The target was a hydrogenase maturation protease from Campylobacter: MKKAILCVGNELRGDDAIGIELGKLIEREYSDYKVFYGYDTPEDEVYAIKTYEPDLVLIIDAAVGDDDSLEAEFMQNEAGIAFNTHTLPIHILARFIGEFCPKVLFLALFIKPENFAGIRQGLSNHGEKILKAGFEKFKQLNSILNTKD

The starting binder was an antibody Fv, numbered sequentially along each chain: VH: DVQLQESGPSLVKPSQTLSLTCSVTGDSIKSDHWSWIRKFPGNRLEYMGYVTYNGSTNYNPSLKSRISITRDTSKNQYYLDLNSVTTEDTATYYCANVDLEYWGQGTLVTVSA VL: DIVLTQSPATLSVTPGNSVSLSCRASQSVFNFLHWYQQKSHESPRLLIKYGSRLESGIPSRFSGSGSGTDFTLSINSVETEDFGMYFCQQSLVFPYTFGGGTKLEIK

Modelled complex:
């Protein structure tokens, strides 16, 4: 099974870097995932992902949710997302990728608006918490995908 | 509107190959991924496998090497071949897209001597 | 394979009453759990995607809840056209799998 990750975010916008940071963690610790860094124009990576011919694509992006208790959740559209950080809606990006990949997953990392306003370096304390939650969710997914029962 | 229609024999003898066709209208089969599902007597459903937009396949291990899913993009059709059938393969067979949003009407295939 | 266990196997209800159908997964499927209705001599019809998303054209008396391993399909004020089989299906781990079904029948 060929698995790809498409990371979305902006490293100059504080916690909006969180999808990129999670991608770096996964790439460092898991060699069976091909990580594509889409930054704030993830559609630019679609050709490279299609050429890789993955059986699964995981899209990772920051979001601002309707509920302050949200941390890291698998999502299938913008329902429950009050604000996203890029110009292309996630459900449209997932549809483009779905034309060549039979399984597309979206992991939303829920950040606070105050933690990505303006130009900032690094993650806030809350961003670090969400990064850990996202990585735990990824590890759960990976364990499930690799179960041989 | 996407529509799917199964066709093929309703009766197959044990040890033979069960062969079915799914005709797709309203969209190109190159635009999605396509699956075969079967429902046994007693209402048990099984996801048999799928073929991708460019012809790659993924098969349920329960069918091992008995299953083959192929396609003909010029006819906008895809196919199921199930080898070495037994009476336990008696089921209603459905074609559907990979995400099971669009289903054919189903065709009952009986495996009997 | 991920085993989906549906309960009850049969549910008898008088039209106008509300019911809940259960689906339990042998391991977490997050929200990758879908509900289908199948009436006699028909193909399955998608009702709910991703645990709780109502499909377009499905009456609002249907709703879904749950995540992880425990999922519920609810039908508020059952109508006569609702009788039939209900299946849950997981789409996280191939081979994708179905529950054994719940038969909803008139009391």
């Amino acid at each position: 099974m060929k698995k790809a990750i498409l990371c979305v975010g902006n490293e100059l916008r504080g916690d909006d870097a969180i999808g990129i940071e999670l991608g770096k963690l996964i790439e460092r610790e898991y060699s069976d995932y091909k990580v594509f860094y889409g930054y704030d124009t993830p559609e630019d990576e679609v050709y490279a992902i299609k050429t890789y011919e993955p059986d699964l694509v995981l899209i990772i992006d920051a979001a601002v949710g309707d509920d302050d208790s949200l941390e890291a959740e698998f999502m299938q559209n913008e329902a429950g997302i009050a604000f996203n950080t890029h110009t292309l809606p996630i459900h449209i990006l997932a549809r483009f990728i779905g034309e060549f990949c039979p399984k597309v997953l979206f992991l939303a990392l829920f950040i606070k608006p105050e933690n990505f306003a303006g130009i900032r370096q690094g993650l806030s304390n809350h961003g670090e918490k969400i990064l850990k939650a996202g990585f735990e969710k990824f590890k759960q997914l990976n364990s499930i995908l690799n179960t041989k029962d | 509107d996407v529509q799917l229609q199964e066709s093929g024999p309703s009766l197959v003898k044990p040890s033979q190959t069960l062969s079915l066709t799914c005709s797709v209208t309203g969209d190109s089969i190159k635009s999605d991924h396509w699956s075969w599902i079967r429902k046994f007597p007693g209402n048990r459903l099984e996801y048999m496998g799928y073929v991708t937009y460019n012809g790659s396949t993924n098969y349920n291990p329960s069918l091992k090497s008995r299953i083959s899913i192929t396609r003909d993009t010029s006819k906008n059709q895809y196919y199921l071949d199930l080898n070495s059938v037994t009476t336990e393969d008696t089921a209603t067979y459905y074609c559907a897209n990979v995400d099971l949003e669009y289903w054919g009407q189903g065709t009952l295939v009986t495996v009997s001597a | 394979d991920i085993v989906l266990t549906q309960s009850p196997a049969t549910l008898s209800v008088t039209p106008g009453n509300s019911v809940s159908l259960s689906c339990r997964a042998s391991q977490s499927v997050f929200n990758f759990l879908h509900w289908y209705q199948q009436k006699s001599h028909e193909s399955p019809r998608l009702l709910i995607k991703y645990g709780s998303r109502l499909e377009s054209g499905i009456p609002s008396r249907f709703s879904g809840s749950g995540s992880g391993t425990d999922f519920t399909l609810s039908i508020n004020s059952v109508e006569t056209e609702d009788f039939g089989m209900y299946f849950c299906q997981q789409s996280l781990v191939f081979p994708y799998t179905f529950g054994g079904g719940t038969k909803l029948e008139i009391k």

The heavy chain met the target around helical Lys50, Gly98 and Phe100 and loop residues Cys101 and Pro102. The light chain covered strand residues Phe74, Lys103 and Leu105, loop residue Gln76, and a helix bearing Lys137, Gln140, Leu141 and Ile144. All structures and binding outcomes described here were computed, not measured.

The first round's variant, heavy-chain Asp99Lys with light-chain Asn31Val, was predicted to bind far less tightly than the parent sequence. Asp99 in CDR-H3 had only grazed target Pro102, while Asn31 in CDR-L1 had hydrogen-bonded to the backbone of target Phe74, which a valine side chain cannot do. No reliable pose emerged.

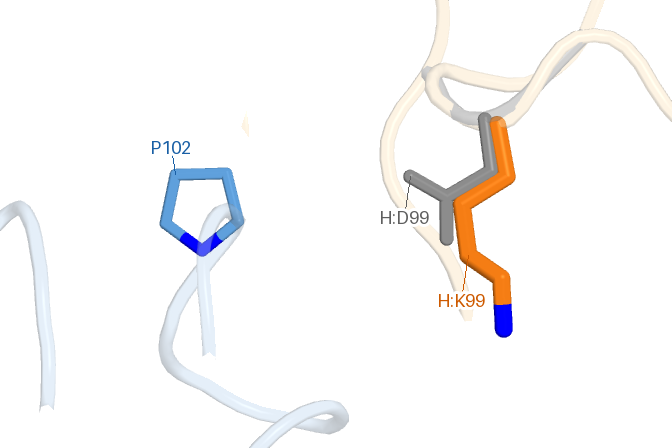
Heavy-chain Asp99Lys overlaid on the parent pose near Pro102, with the old side chain gray, the new orange and target residues blue. Dashes in these pictures mark polar contacts in a single prediction; a bond that most other predictions lack is treated as absent in the text.

Heavy-chain His33Phe with light-chain Tyr96Asp showed sharply reduced predicted binding. His33 in CDR-H1 had hydrogen-bonded to the target's Gly98 backbone and packed against residues 100–102, and Tyr96 in CDR-L3 had rested on target Lys103. Phenylalanine lacks histidine's hydrogen-bonding nitrogens, but the uncertain pose left the cause open.

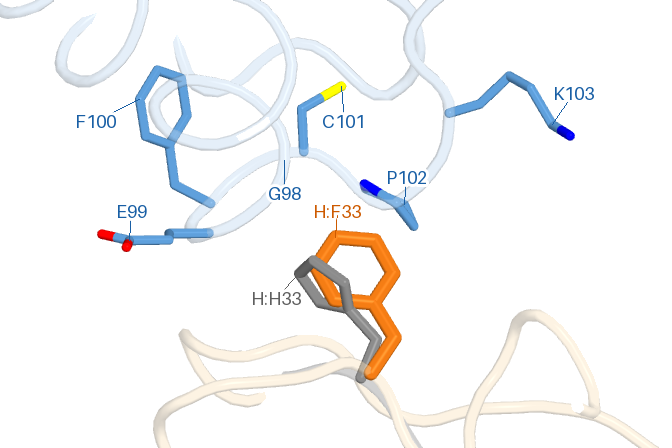
Heavy-chain His33Phe overlaid on the parent pose beside target Gly98 through Lys103.

Carrying light-chain Arg53Phe and Val93Met, the binder formed a much weaker modelled interaction and had no dependable pose. Arg53 in CDR-L2 had merely brushed target Gln76 and Asn77, and Val93 target Ile144, so the contacts did not explain the loss.

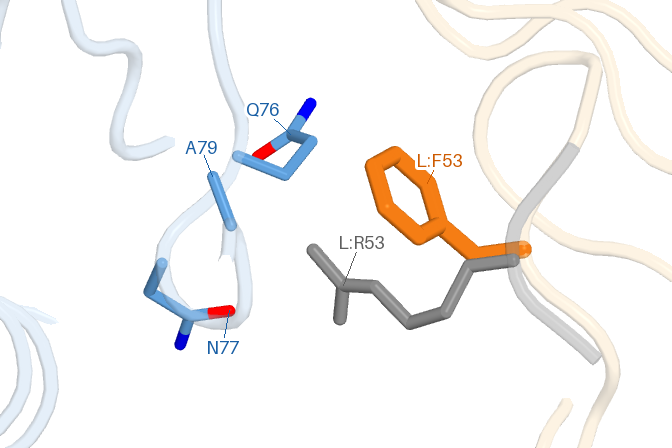
Light-chain Arg53Phe near target Gln76, Asn77 and Ala79.

For predicted binding, heavy-chain Tyr50Glu with light-chain Tyr96Pro was strongly detrimental. The tyrosines had packed against target Pro102 and Lys103, respectively. The variant could not be placed reliably, perhaps because a carboxylate suits a proline surface poorly or because the new proline distorted CDR-L3.

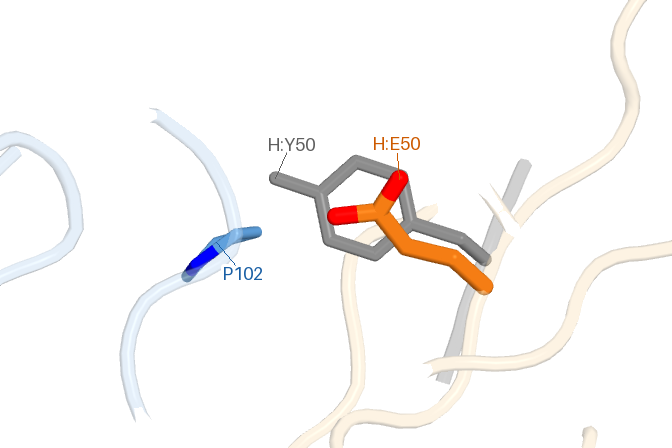
Heavy-chain Tyr50Glu beside target Pro102.

With light-chain Ser28Arg and Tyr96Phe, the computed interaction lost much of its strength and its defined pose. Ser28 had scarcely reached target Ile144. Either a bulky cation there or the missing hydroxyl near target Lys103 could have been responsible.

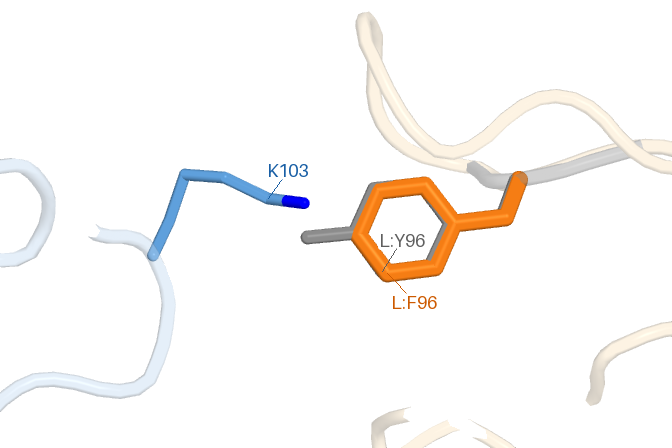
Light-chain Tyr96Phe overlaid on the parent pose beside target Lys103.

For heavy-chain Ser56Lys with light-chain Arg53Thr, the predicted verdict was favorable. Ser56 in CDR-H2 had made no lasting contact, whereas lysine reached a salt bridge with target Asp55 and a hydrogen bond to the target's Glu53 backbone. Thr53 only skimmed target Asn77. The new charge pair was the likelier cause, though it was not tested alone. This variant became the parent sequence.

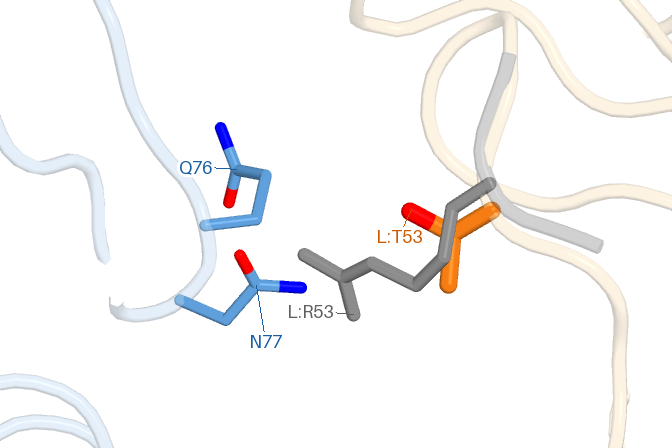
Light-chain Arg53Thr near target Gln76 and Asn77.

The next variant, light-chain Phe30Val with Tyr96Leu, was expected to bind far less tightly. Phe30 had spanned target Phe74, Lys137, Gln140, Leu141 and Ile144, a surface probably too broad for valine. The ring against target Lys103 was also gone, and no credible pose remained.

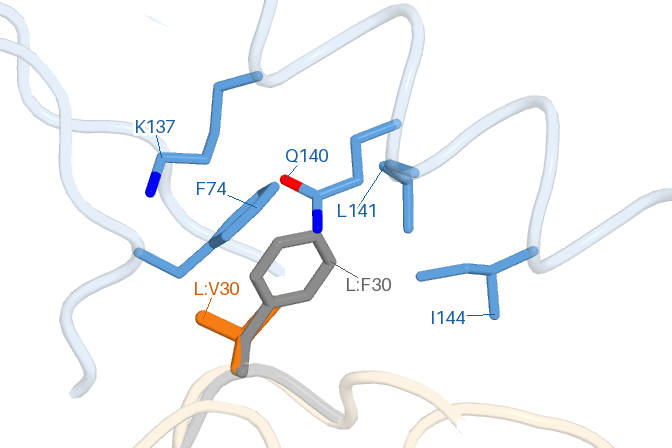
Light-chain Phe30Val overlaid on the parent pose among target Phe74, Lys137, Gln140, Leu141 and Ile144.

Heavy-chain Tyr53Val with light-chain Tyr96Phe showed greatly reduced binding in the model, with an unresolved pose. Tyr53 had lain against target Lys50 and Phe100, which valine might not reach. Tyr96Phe had now featured in another large loss, again with a companion mutation.

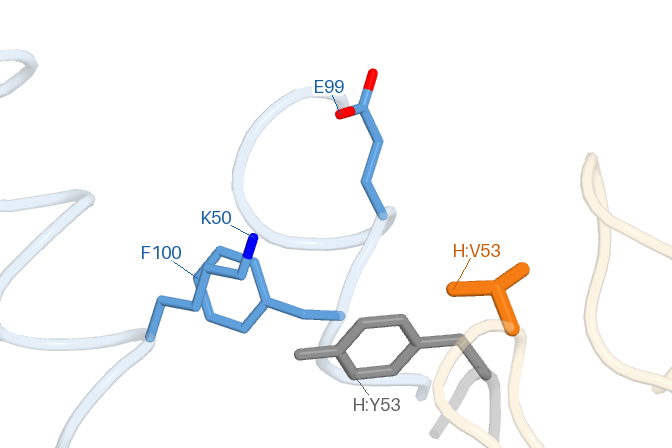
Heavy-chain Tyr53Val near target Lys50, Glu99 and Phe100.

Carrying heavy-chain Thr52Gly and light-chain Val93Phe, the binder made a far weaker predicted interaction and had no trustworthy pose. Glycine removed a side chain that had packed on target Pro102, while phenylalanine added bulk where valine had lightly touched target Ile144 and Leu145.

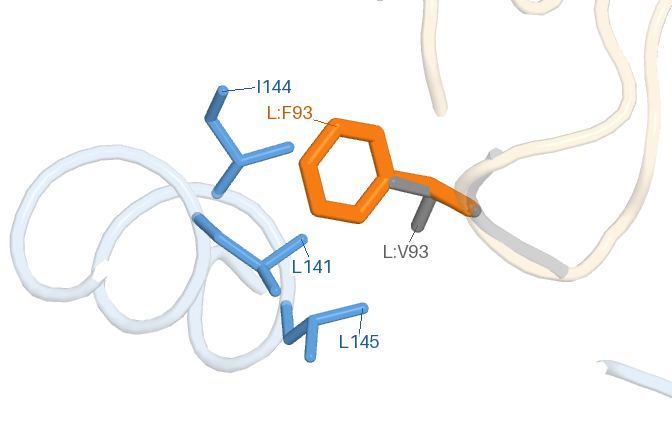
Light-chain Val93Phe overlaid on the parent pose near target Leu141, Ile144 and Leu145.

Light-chain Leu92Val with Val93Tyr was highly detrimental to computed binding. Leu92 had packed against target Ile144. Shortening it while enlarging its neighbor may have spoiled the fit of CDR-L3 to the helix, although the pose was too uncertain to show this.

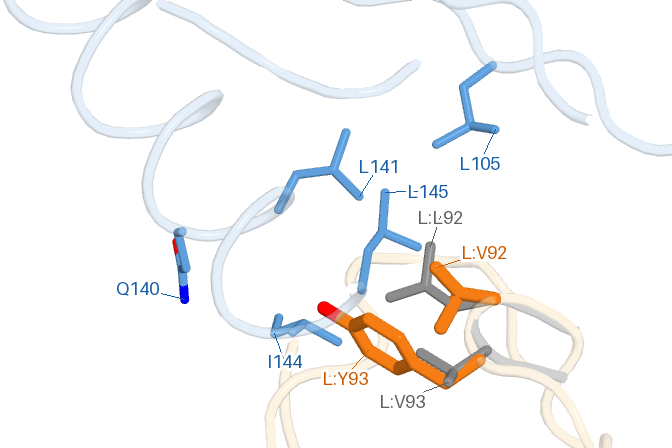
Light-chain Leu92Val and Val93Tyr overlaid on the parent pose near target Leu105, Leu141, Ile144 and Leu145.

With light-chain Leu92Thr and Tyr96Ala, the modelled interaction lost considerable strength. Both mutations shrank side chains that had covered the target, at Ile144 and Lys103 respectively, plausibly leaving too little surface to hold a definite pose.

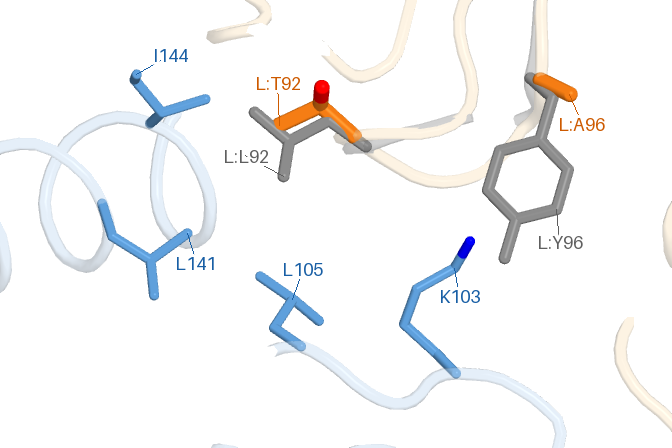
Light-chain Leu92Thr and Tyr96Ala overlaid on the parent pose near target Lys103, Leu105, Leu141 and Ile144.

For heavy-chain Asp32Phe with light-chain Glu55Asp, the predicted verdict was favorable. Neither position, in CDR-H1 and CDR-L2 respectively, touched the target consistently before or after, so contacts offered no explanation. Both mutations were carried forward.

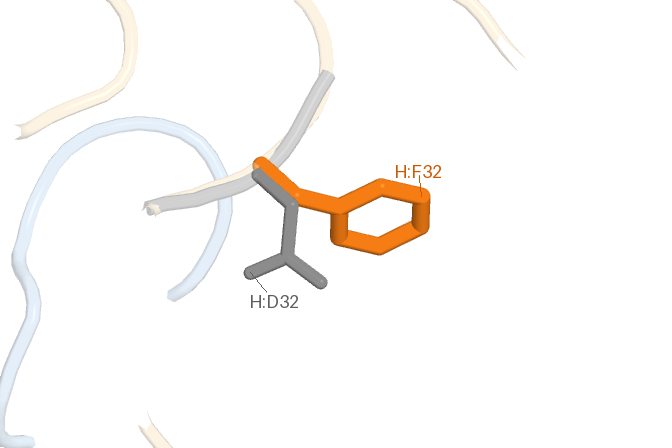
Heavy-chain Asp32Phe, with no target residue close enough to draw.

The variant with heavy-chain Lys56Arg and light-chain Tyr96Glu was predicted to bind more tightly than the parent sequence. Arginine's broad guanidinium group kept the salt bridge to target Asp55, added one to Glu53, and hydrogen-bonded to the Phe100 backbone instead of the Glu53 backbone. Glu96 replaced packing on target Lys103 with a salt bridge. Elsewhere, heavy-chain Asn54 gained a hydrogen bond to target Glu53, and light-chain Gln27 bonded to and packed on target Thr147.

Charge complementarity probably helped, though the two mutations were not separated. The earlier Tyr96Asp had offered the same charge, but on a shorter side chain and alongside heavy-chain His33Phe. The Arg56 and Glu96 variant became the parent sequence.

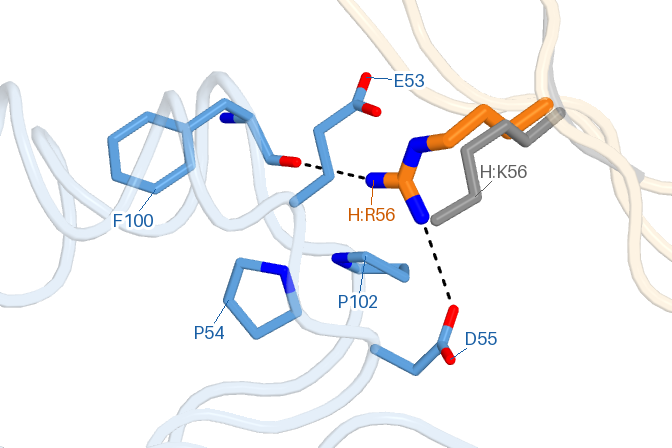
Heavy-chain Lys56Arg among target Glu53, Pro54, Asp55, Phe100 and Pro102.

Light-chain Phe32Leu with Leu92Ile showed reduced predicted binding. Phe32 had packed on target Phe74 and Leu105, which leucine hardly reached, while Ile92 preserved the parent's contacts with target Leu141 and Ile144. Light-chain Gln27 also stopped packing on target Thr147. Loss of the aromatic ring seemed the likelier cause.

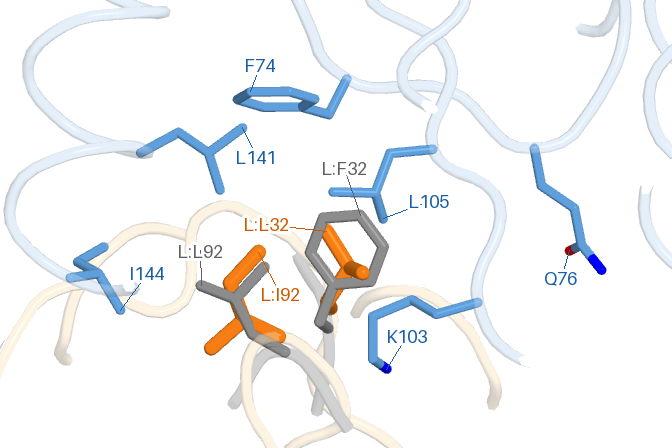
Light-chain Leu92Ile and Phe32Leu near target Phe74, Lys103, Leu105, Leu141 and Ile144.

Carrying light-chain Phe30Trp and Tyr50His, the binder formed a much weaker computed interaction. Tryptophan retained most of phenylalanine's partners but lost target Lys137, and His50 still packed on target Gln76. Heavy-chain Arg56 lost its bridge to target Glu53 and light-chain Gln27 left Thr147, despite new contacts from Arg56 to the Pro54 backbone and light-chain Phe32 to Gln76. The altered rings may have shifted the whole Fv.

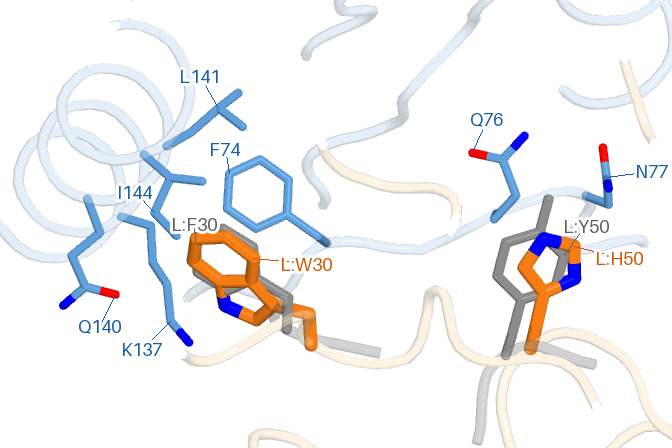
Light-chain Phe30Trp and Tyr50His near target Phe74, Gln76, Lys137, Gln140, Leu141 and Ile144.

Heavy-chain Tyr50Val with light-chain Ser91Lys was strongly detrimental to predicted binding. Valine lost the packing on target Pro102. Lys91 kept its backbone hydrogen bond to target Lys103 but brought like charges close, a possible penalty. Heavy-chain Arg56 traded its Glu53 salt bridge for a backbone hydrogen bond, and light-chain Gln27 again left target Thr147.

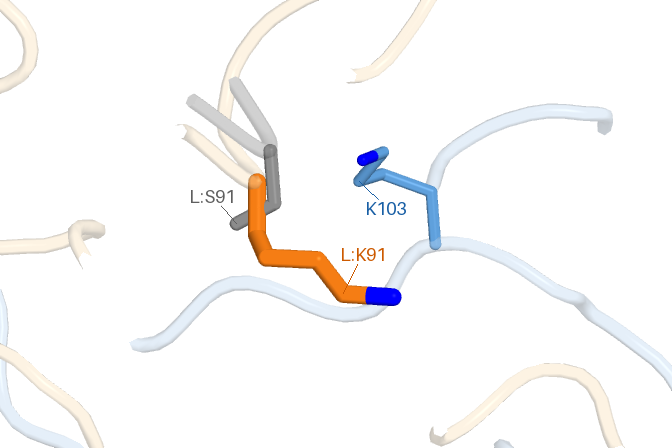
Light-chain Ser91Lys beside target Lys103.

With light-chain Phe30Gly and Leu92Glu, the predicted interaction lost a great deal of strength, and no convincing pose was found. Both residues had covered target Leu141 and Ile144, a nonpolar surface probably ill served by a gap and a carboxylate.

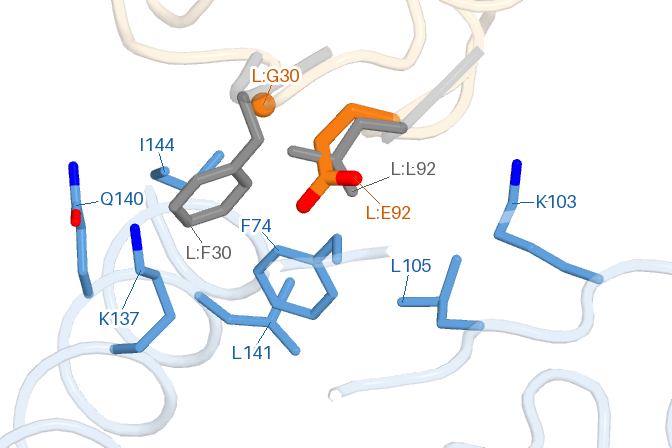
Light-chain Leu92Glu and Phe30Gly overlaid on the parent pose near target Phe74, Leu105, Leu141 and Ile144.

The best design carried heavy-chain Asp32Phe and Ser56Arg with light-chain Arg53Thr, Glu55Asp and Tyr96Glu. It had a confidently modelled interface and was predicted to bind far better than the starting antibody: VH: DVQLQESGPSLVKPSQTLSLTCSVTGDSIKSFHWSWIRKFPGNRLEYMGYVTYNGRTNYNPSLKSRISITRDTSKNQYYLDLNSVTTEDTATYYCANVDLEYWGQGTLVTVSA VL: DIVLTQSPATLSVTPGNSVSLSCRASQSVFNFLHWYQQKSHESPRLLIKYGSTLDSGIPSRFSGSGSGTDFTLSINSVETEDFGMYFCQQSLVFPETFGGGTKLEIK

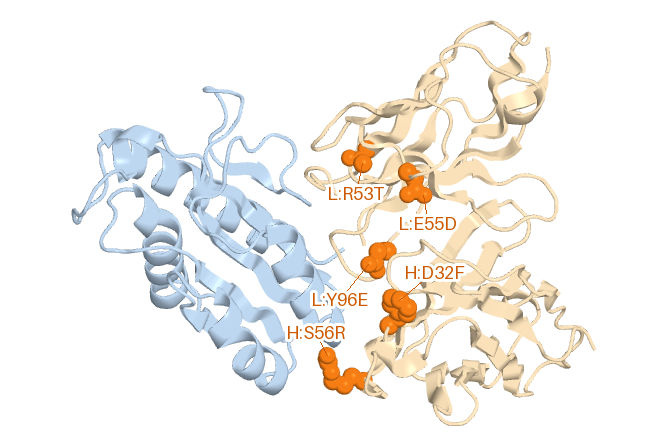
The final complex, with the target pale blue, the binder pale orange and side chains differing from the start as orange spheres.

Because mutations came in pairs, preferences at single positions remained inferences. The predictions favored nonpolar cover for the target's Phe74, Leu105, Leu141 and Ile144, supplied by light-chain Phe30, Phe32 and Leu92, with a small residue at 93. Around target Phe100 and Pro102, they favored keeping heavy-chain His33, Tyr50, Thr52 and Tyr53. His33 and light-chain Asn31 also provided side-chain hydrogen bonds to the target backbone.

At the charged sites, the predictions favored a long cation at heavy-chain 56 for target Glu53 and Asp55, and glutamate at light-chain 96 for target Lys103. They disfavored variants that shrank the packing residues, enlarged light-chain 30 or 93, put an acid against a nonpolar surface, or set another lysine beside target Lys103.